The target was a gamma-glutamylcyclotransferase family protein from Mucilaginibacter.

Target sequence: MEYLFAYGTLLKHFENEVLKPLEDFLTFTGKGLLKGELYDLGEYPALIKAKELSQTVAGEVYSIDSNANHVLAALDEYEGAEYSRQQQWVRLHNGKEVRCWVYVYQYTPGPNHIKIIDGDYLAYIRNKVDNG

Starting minibinder sequence: MDVEKVLKRLSPDDYFAVETARRHIRRYVLAKRYQKPSEEMVRNKERQLEKNIRKLEEIAEKLKKAGEKELEEAVEEVIREVEEEKKNA

The predicted pose of the binder on its target:
Amino acid sequence: MEYLFAYGTLLKHFENEVLKPLEDFLTFTGKGLLKGELYDLGEYPALIKAKELSQTVAGEVYSIDSNANHVLAALDEYEGAEYSRQQQWVRLHNGKEVRCWVYVYQYTPGPNHIKIIDGDYLAYIRNKVDNG
Amino acid sequence: MDVEKVLKRLSPDDYFAVETARRHIRRYVLAKRYQKPSEEMVRNKERQLEKNIRKLEEIAEKLKKAGEKELEEAVEEVIREVEEEKKNA
């Protein structure tokens, strides 16, 4: 069983229609946290490996029910060259740990990139829209 | 023509390719205008866009051969949008 951790534009909240052909292969498993740092790249986020182990990123875990190679190849194309797909441990809200595929940003965030301190992209975006 | 409505009538795989190209051109424009990307980052993004455009050209040719003129025209419009945005970024 393969798992995917989504923390940005792949989150269910965005109802990303481009991922519609993949939805039949993905089942929501739960919300979880992984160790990492999150940055705002303008209209999409970047996850990088945490320098401090206390840093976490909130996200959603999906199981890849079938056709995992097709699903992962499509996601690789969707995320593009800025990211690499890596395995990382995610702690689900029920306390269980699952090894997930995660898209990790390949570059160092630049000076114009804002760190998302609480690691929660949805909360960050809602505040950004509400506060202007 | 309502291009957005027409594009949603594509097969799921073809629609995915179209929207993926649109995602990458948007990110290219953002990087070029606001993020001072390295030359390596720009080259990688441009290679990704070239790959996306080639895929859309294959889709358009397939649709042309199938007689799907409205769908072909919608995909060709996306190709023109991506190429123009790249040039103007």
């Amino acid at each position: 069983m393969e798992y995917l951790f989504a923390y940005g534009t792949l989150l269910k909240h965005f109802e990303n229609e481009v991922l519609k052909p993949l939805e039949d292969f993905l089942t929501f498993t739960g919300k979880g946290l992984l160790k990492g740092e999150l940055y705002d790249l303008g209209e999409y986020p970047a996850l990088i490996k945490a320098k401090e182990l206390s840093q976490t990123v909130a996200g959603e875990v999906y199981s890849i029910d079938s056709n995992a190679n097709h699903v992962l190849a499509a996601l690789d194309e969707y995320e593009g060259a800025e990211y690499s797909r890596q395995q990382q441990w995610v702690r689900l809200h029920n306390g269980k740990e699952v090894r997930c595929w995660v898209y990790v940003y390949q570059y160092t965030p630049g000076p114009n990139h804002i760190k998302i301190i609480d690691g929660d992209y949805l909360a960050y975006i809602r505040n950004k829209v509400d506060n202007g | 023509m309502d291009v957005e409505k027409v594009l949603k009538r594509l097969s799921p795989d073809d629609y995915f390719a179209v929207e993926t190209a649109r995602r990458h051109i948007r990110r290219y424009v953002l990087a070029k205008r606001y993020q001072k990307p390295s030359e390596e980052m720009v080259r990688n993004k441009e290679r990704q866009l070239e790959k996306n455009i080639r895929k859309l050209e294959e889709i358009a040719e397939k649709l042309k051969k199938a007689g799907e003129k409205e769908l072909e025209e919608a995909v060709e419009e996306v190709i023109r949008e991506v190429e123009e945005e790249k040039k103007n970024a």

All structures and binding changes described here were predicted by a computational model, and none was measured.

## Mutant 1: N44H

Asn44, on the binder's third helix, only grazed target Ala81 and Tyr107. Changing it to histidine was predicted to be deleterious relative to the starting design. The mutant could not be placed on the target with confidence, and such faint original contacts did not explain the loss.

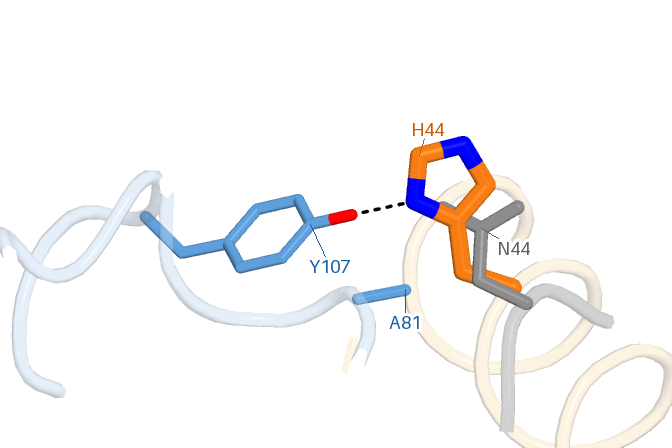
N44H near target Ala81 and Tyr107, with the old side chain in gray, the new one in orange and target residues in blue. Each close-up shows one of several predicted models, with close polar atoms joined by dashes; the description keeps to bonds found in a majority of the models.

## Mutant 2: K45M

Methionine replaced binder Lys45, a third-helix residue that lay against target Glu82 and formed a salt bridge with it. Predicted binding was much stronger, and this became the best design so far.

Met45 still rested on Glu82, without the charge pair. Elsewhere, binder Phe16 reached target Glu77, while binder Tyr15 left target Glu17. Exposed salt bridges often barely repay the cost of shedding water, so an uncharged chain may have covered this spot more cheaply.

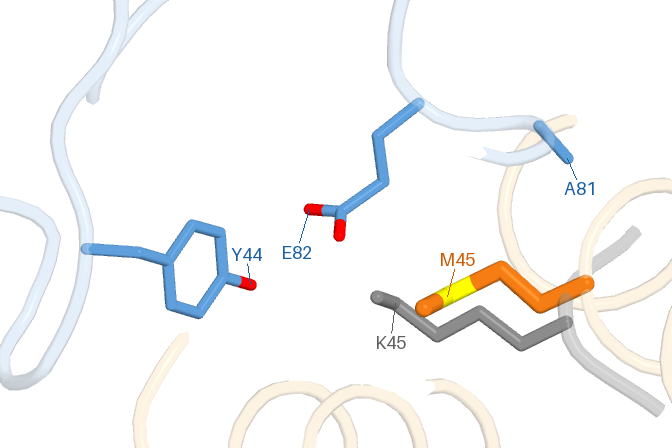
K45M with target Tyr44, Ala81 and Glu82.

## Mutant 3: R27F

With K45M carried forward, Arg27 on the binder's second helix, which leaned on target Tyr44, became phenylalanine. The change was predicted to be strongly deleterious.

The ring touched target Leu41, Tyr44, Glu82, Tyr83 and Tyr105, but its neighbours rearranged. Binder Arg23 made new contacts while losing a hydrogen bond to target Tyr78, and binder Leu30 and Gln35 parted from target Glu43 and His113, respectively. Removing a positive charge beside an acidic surface probably cost more than the added packing returned.

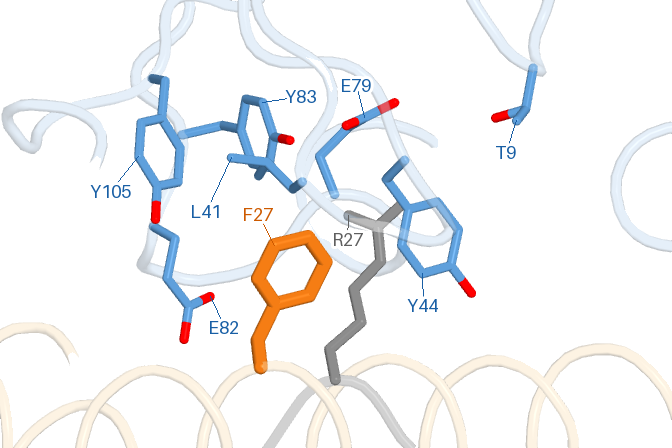
R27F among target Leu41, Tyr44, Glu82, Tyr83 and Tyr105.

## Mutant 4: E40W

Binder Glu40, on the third helix, had no lasting contact with the target. With tryptophan there, predicted binding was weaker than for the best design so far. The indole settled against target Tyr107, and binder Gln35 gained a hydrogen bond to target Tyr105. These apparent gains left the outcome unexplained.

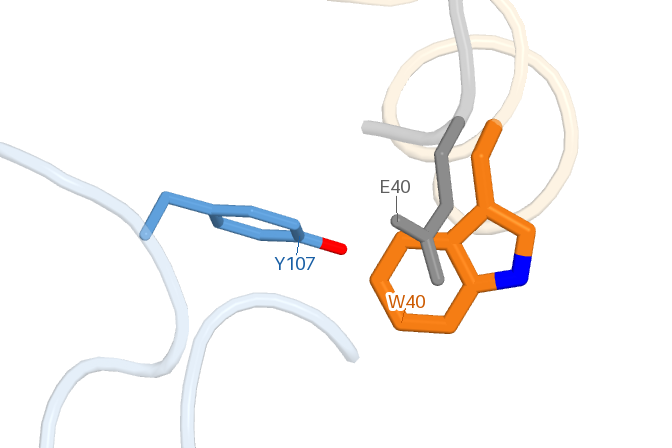
E40W beside target Tyr107.

## Mutant 5: Q35F

Gln35, in the loop between the binder's second and third helices, rested against target His113. Its replacement by phenylalanine was predicted to be deleterious. The ring kept the His113 contact and found no new partner, which suggested that a polar side chain suited this site better than a purely hydrophobic one.

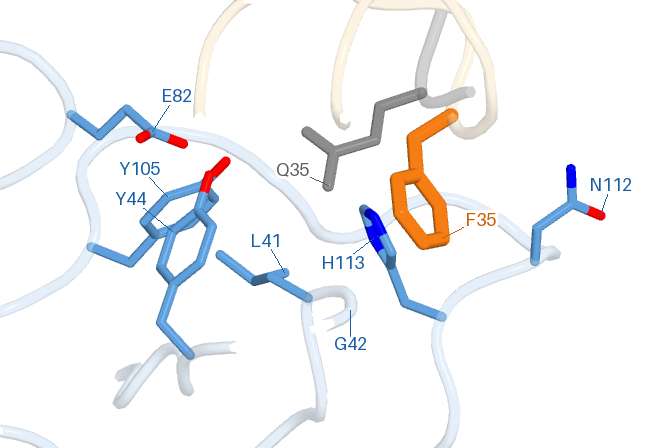
Q35F with target Leu41, Tyr105, Asn112 and His113.

## Mutant 6: N44M

In the best design so far, binder Asn44 formed a hydrogen bond with target Tyr107. Putting methionine in its place weakened predicted binding. Met44 lay against target Ala81, Glu82 and Tyr107, and binder Arg27 gained a hydrogen bond to the backbone of target Glu79. Together with the histidine result, this pointed to a preference for the small amide over larger side chains.

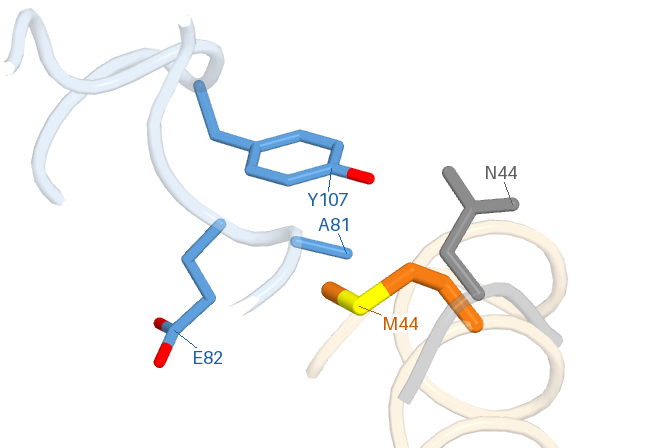
N44M next to target Ala81, Glu82 and Tyr107.

## Mutant 7: M45R

Binder Met45, in contact with target Glu82, was changed to arginine. Predicted binding was far weaker, and no reliable bound arrangement emerged. Although arginine could in principle pair with glutamate, both it and lysine fared worse than methionine here. The position seemed to prefer uncharged packing despite the nearby acid.

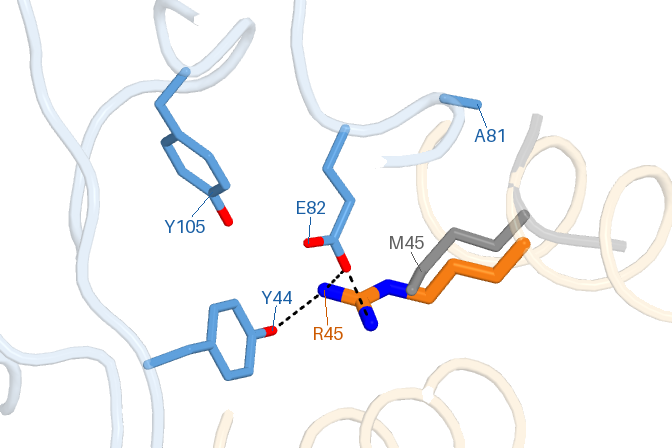
M45R with target Tyr44, Ala81, Glu82 and Tyr105.

## Mutant 8: T20S

Serine replaced binder Thr20, removing a methyl group from a second-helix residue that touched target Glu77. This was predicted to be deleterious.

Ser20 kept the contact, and both it and binder Asn52 formed hydrogen bonds with Glu77, while binder Arg27 bonded to the backbone of target Glu79. However, binder Arg23 lost a hydrogen bond to target Tyr78 and its salt bridge with Glu79, and binder His24 let go of the Tyr78 backbone. The methyl may have helped seat the helix for those interactions.

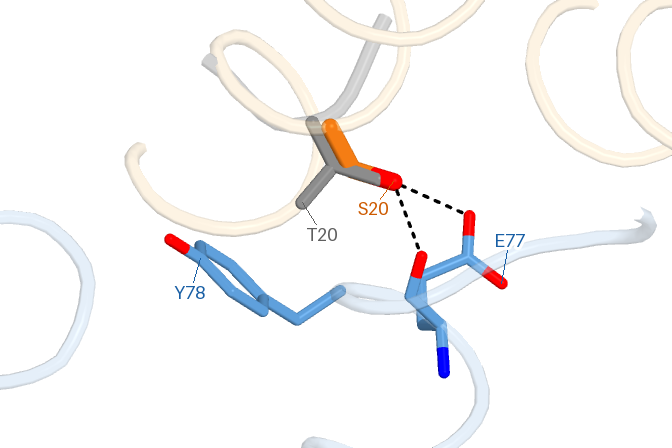
T20S beside target Glu77 and Tyr78.

## Mutant 9: Q35L

The binder's loop residue Gln35, which contacted target His113, was next changed to leucine. The mutant had much weaker predicted binding than the best design so far. Its placement was too uncertain for contacts to be read. Like phenylalanine, leucine has no side-chain hydrogen-bonding group, so lost polarity was a plausible shared cause.

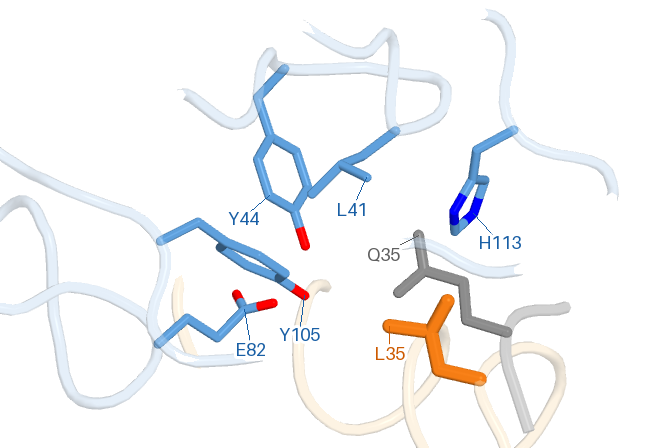
Q35L with target Leu41, Tyr105 and His113.

## Mutant 10: F16Y

Phe16, on the binder's second helix, sat among target Val18, Ala74, Glu77 and Tyr78. Adding a hydroxyl to make tyrosine was predicted to be highly deleterious. The model gave no dependable complex. The ring probably occupied a snug, largely nonpolar site, where a hydroxyl would clash or be buried without a partner.

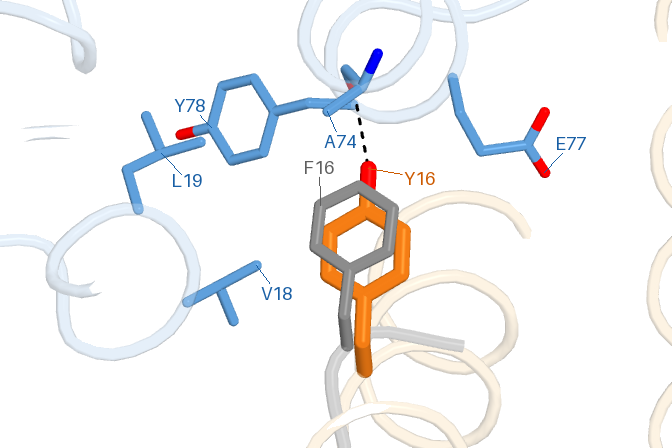
F16Y among target Val18, Leu19, Ala74, Glu77 and Tyr78.

## Mutant 11: M41T

Binder Met41 reached from the third helix to target Glu82 and Tyr107. When it became threonine, predicted binding weakened sharply. The mutant had no well-defined position on the target. Threonine is short and branches near the backbone, so it may have fallen short of both residues while also suiting the helix less well.

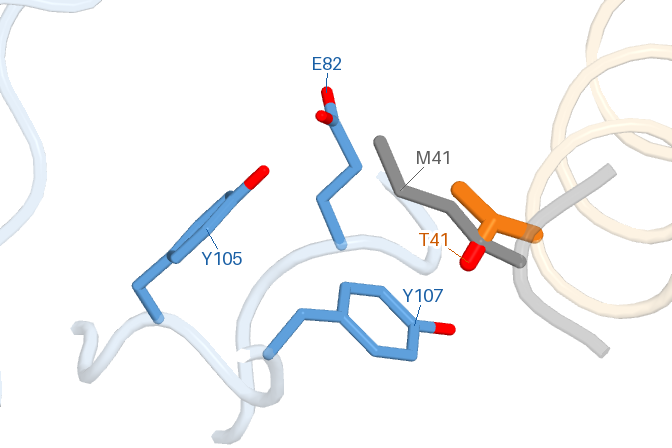
M41T near target Glu82, Tyr105 and Tyr107.

## Mutant 12: M41D

Aspartate was then tried in place of the same methionine, beside target Glu82 and Tyr107. The effect was predicted to be strongly deleterious, and again the bound arrangement was uncertain. Aspartate shares threonine's short reach, and its negative charge may also have been repelled by Glu82.

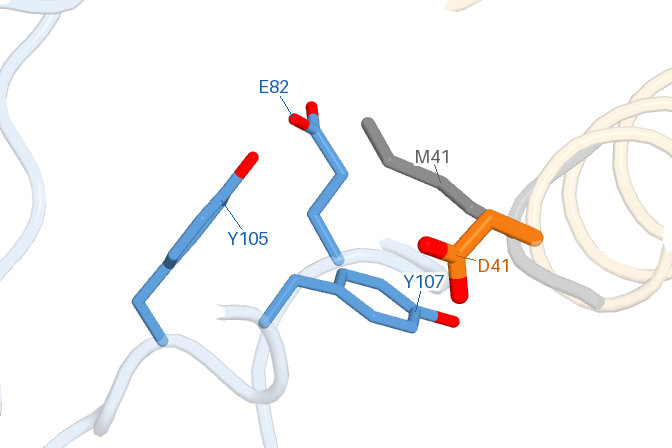
M41D laid onto the earlier design's pose, with target Glu82, Tyr105 and Tyr107.

## Mutant 13: E19H

Glu19, on the binder's second helix, lay against target Val18 and was changed to histidine. Predicted binding was weaker. His19 still touched Val18, and binder Gln35 picked up a hydrogen bond to target Tyr105, so the contacts offered no clear reason for the decline.

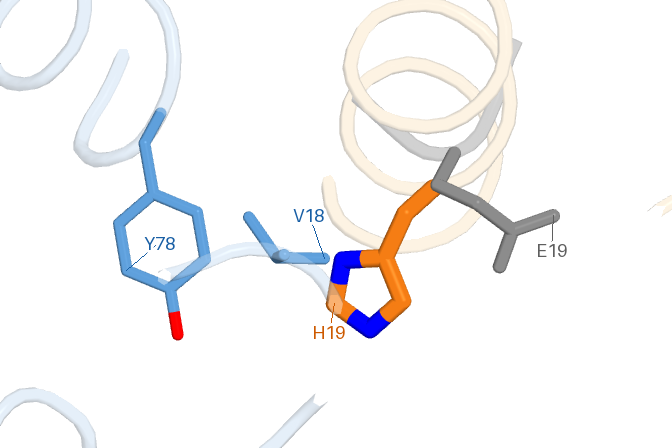
E19H with target Val18 and Tyr78.

## Mutant 14: E19I

Isoleucine took the place of binder Glu19, opposite target Val18. This change was predicted to be deleterious. The Val18 contact persisted, and binder Arg27 gained a salt bridge with target Glu82. Since neither replacement lost the contact, glutamate may have mattered for its charge or its support of the helix.

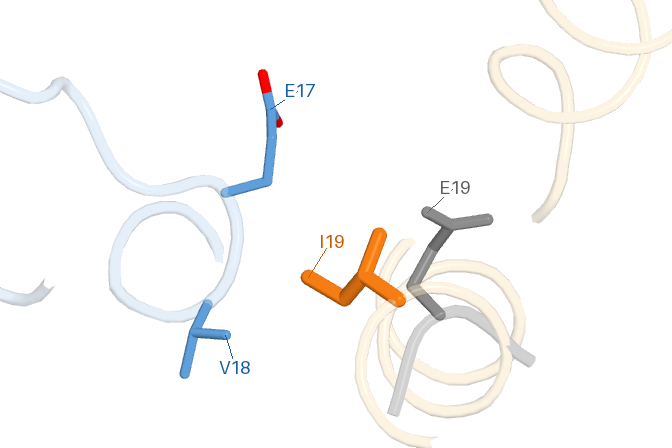
E19I beside target Glu17 and Val18.

## Mutant 15: M41Q

Binder Met41, lying across target Glu82 and Tyr107, was changed to glutamine. The swap was predicted to be neutral, and methionine was retained.

Gln41 stayed against Tyr107 and formed a hydrogen bond with Glu82, while binder Tyr15 regained target Glu17. Glutamine is close to methionine in length and flexibility. Set beside threonine and aspartate, it suggested that reach mattered more here than hydrophobicity.

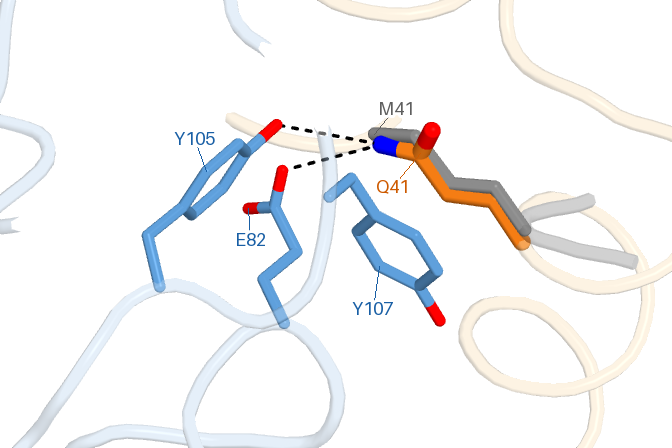
M41Q with target Glu82, Tyr105 and Tyr107.

## Mutant 16: D13W

Asp13, near the start of the binder's second helix, made no consistent contact with the target. Tryptophan at this position was predicted to be beneficial, and the mutant became the best design so far.

Trp13 covered target Pro21, Leu22 and Ala74, a nonpolar patch adjoining the site of binder Phe16. Binder Tyr15 also touched target Glu17, binder Arg27 paired with target Glu82, and binder Gln35 bonded to target Tyr105, although Phe16 left target Glu77. Burial of the patch under the broad indole ring was the likeliest source of the gain.

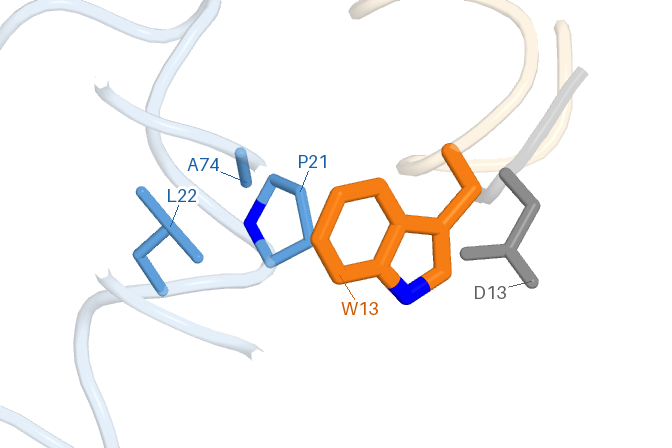
D13W with target Pro21, Leu22 and Ala74.

## Mutant 17: Q35E

In the D13W/K45M design, binder Gln35 touched target His113 and formed a hydrogen bond with target Tyr105. Changing it to glutamate left predicted binding about the same, so glutamine stayed.

Glu35 remained against His113 and bonded to it instead of Tyr105. Binder Lys8 gained a salt bridge with target Glu17, binder Tyr34 a backbone hydrogen bond to target Asn112, and binder Gln48 a contact with target Gly80, all without net benefit. Glutamate preserves glutamine's shape and polar tip, which may explain why it was tolerated when phenylalanine and leucine had not been.

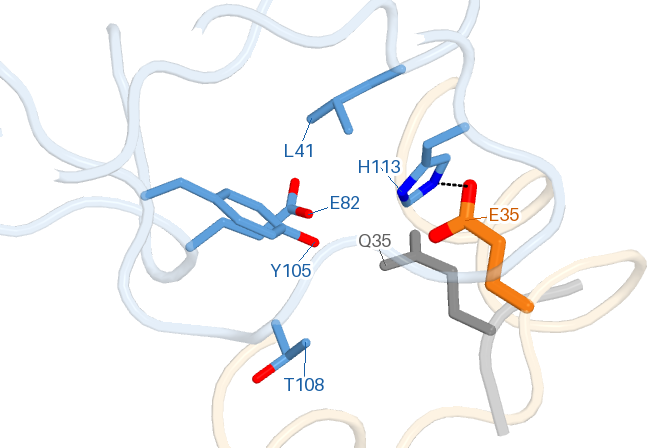
Q35E near target Tyr105, Thr108 and His113.

## Mutant 18: A31V

Valine replaced binder Ala31, a second-helix residue with no stable target contact. The change was predicted to be neutral and was not kept. Val31 merely brushed target Tyr44 and Glu82, probably burying too little surface to matter.

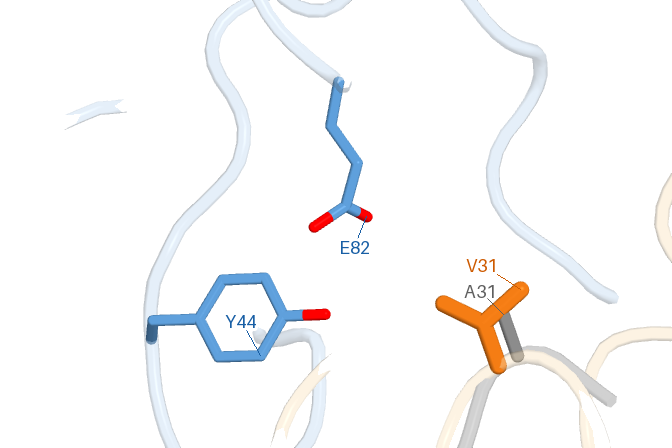
A31V near target Tyr44 and Glu82.

## The final design

The best design overall was D13W/K45M. Its predicted binding was much stronger than that of the starting design, and its interface was modelled with confidence.

Final sequence: MDVEKVLKRLSPWDYFAVETARRHIRRYVLAKRYQKPSEEMVRNMERQLEKNIRKLEEIAEKLKKAGEKELEEAVEEVIREVEEEKKNA

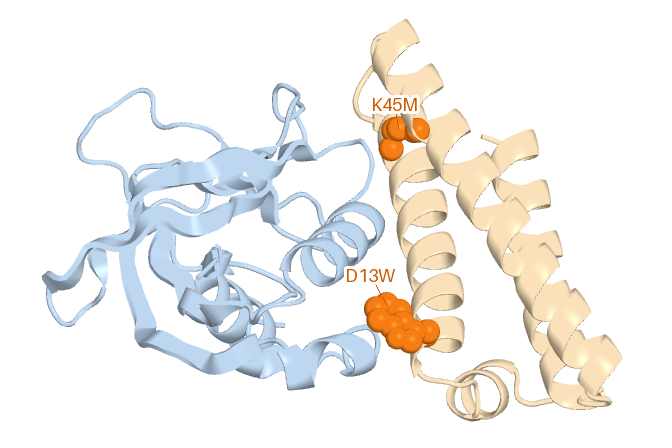
The whole final complex, with the target in pale blue, the binder in pale orange and the D13W/K45M side chains as orange spheres.

## What this target wants from a binder

The predictions favored aromatic side chains early in the binder's second helix. Trp13 covered target Pro21, Leu22 and Ala74, while Phe16 fitted among target Val18, Leu19, Ala74 and Tyr78 and did not tolerate an added hydroxyl. Binder Pro12 and Tyr15 flanked these contacts, and glutamate was preferred at binder position 19.

Further along that helix, they favored polar and basic residues facing the target's acidic surface. Binder Thr20 lay against target Glu77, and binder His24 bonded to the backbone of target Glu77 and Tyr78. Binder Arg23, Arg26 and Arg27 paired with target Glu79, Glu43 and Glu82, respectively. Of this group, only Thr20 and Arg27 were tested, and each outperformed its replacement.

Around target Glu82 and Tyr107, the preference was for long, uncharged binder side chains, with methionine at 45 and methionine or glutamine at 41, alongside the smaller asparagine at 44. Binder position 35, beside target Tyr105 and His113, did best with glutamine or glutamate.

On the binder, the predictions argued against positive charge at 45, short side chains at 41, hydrophobic residues at 35, phenylalanine at 27 and tryptophan at 40. Extra contacts alone were a poor guide, since added bulk improved predicted binding only where it covered a nonpolar patch and left the surrounding polar interactions intact.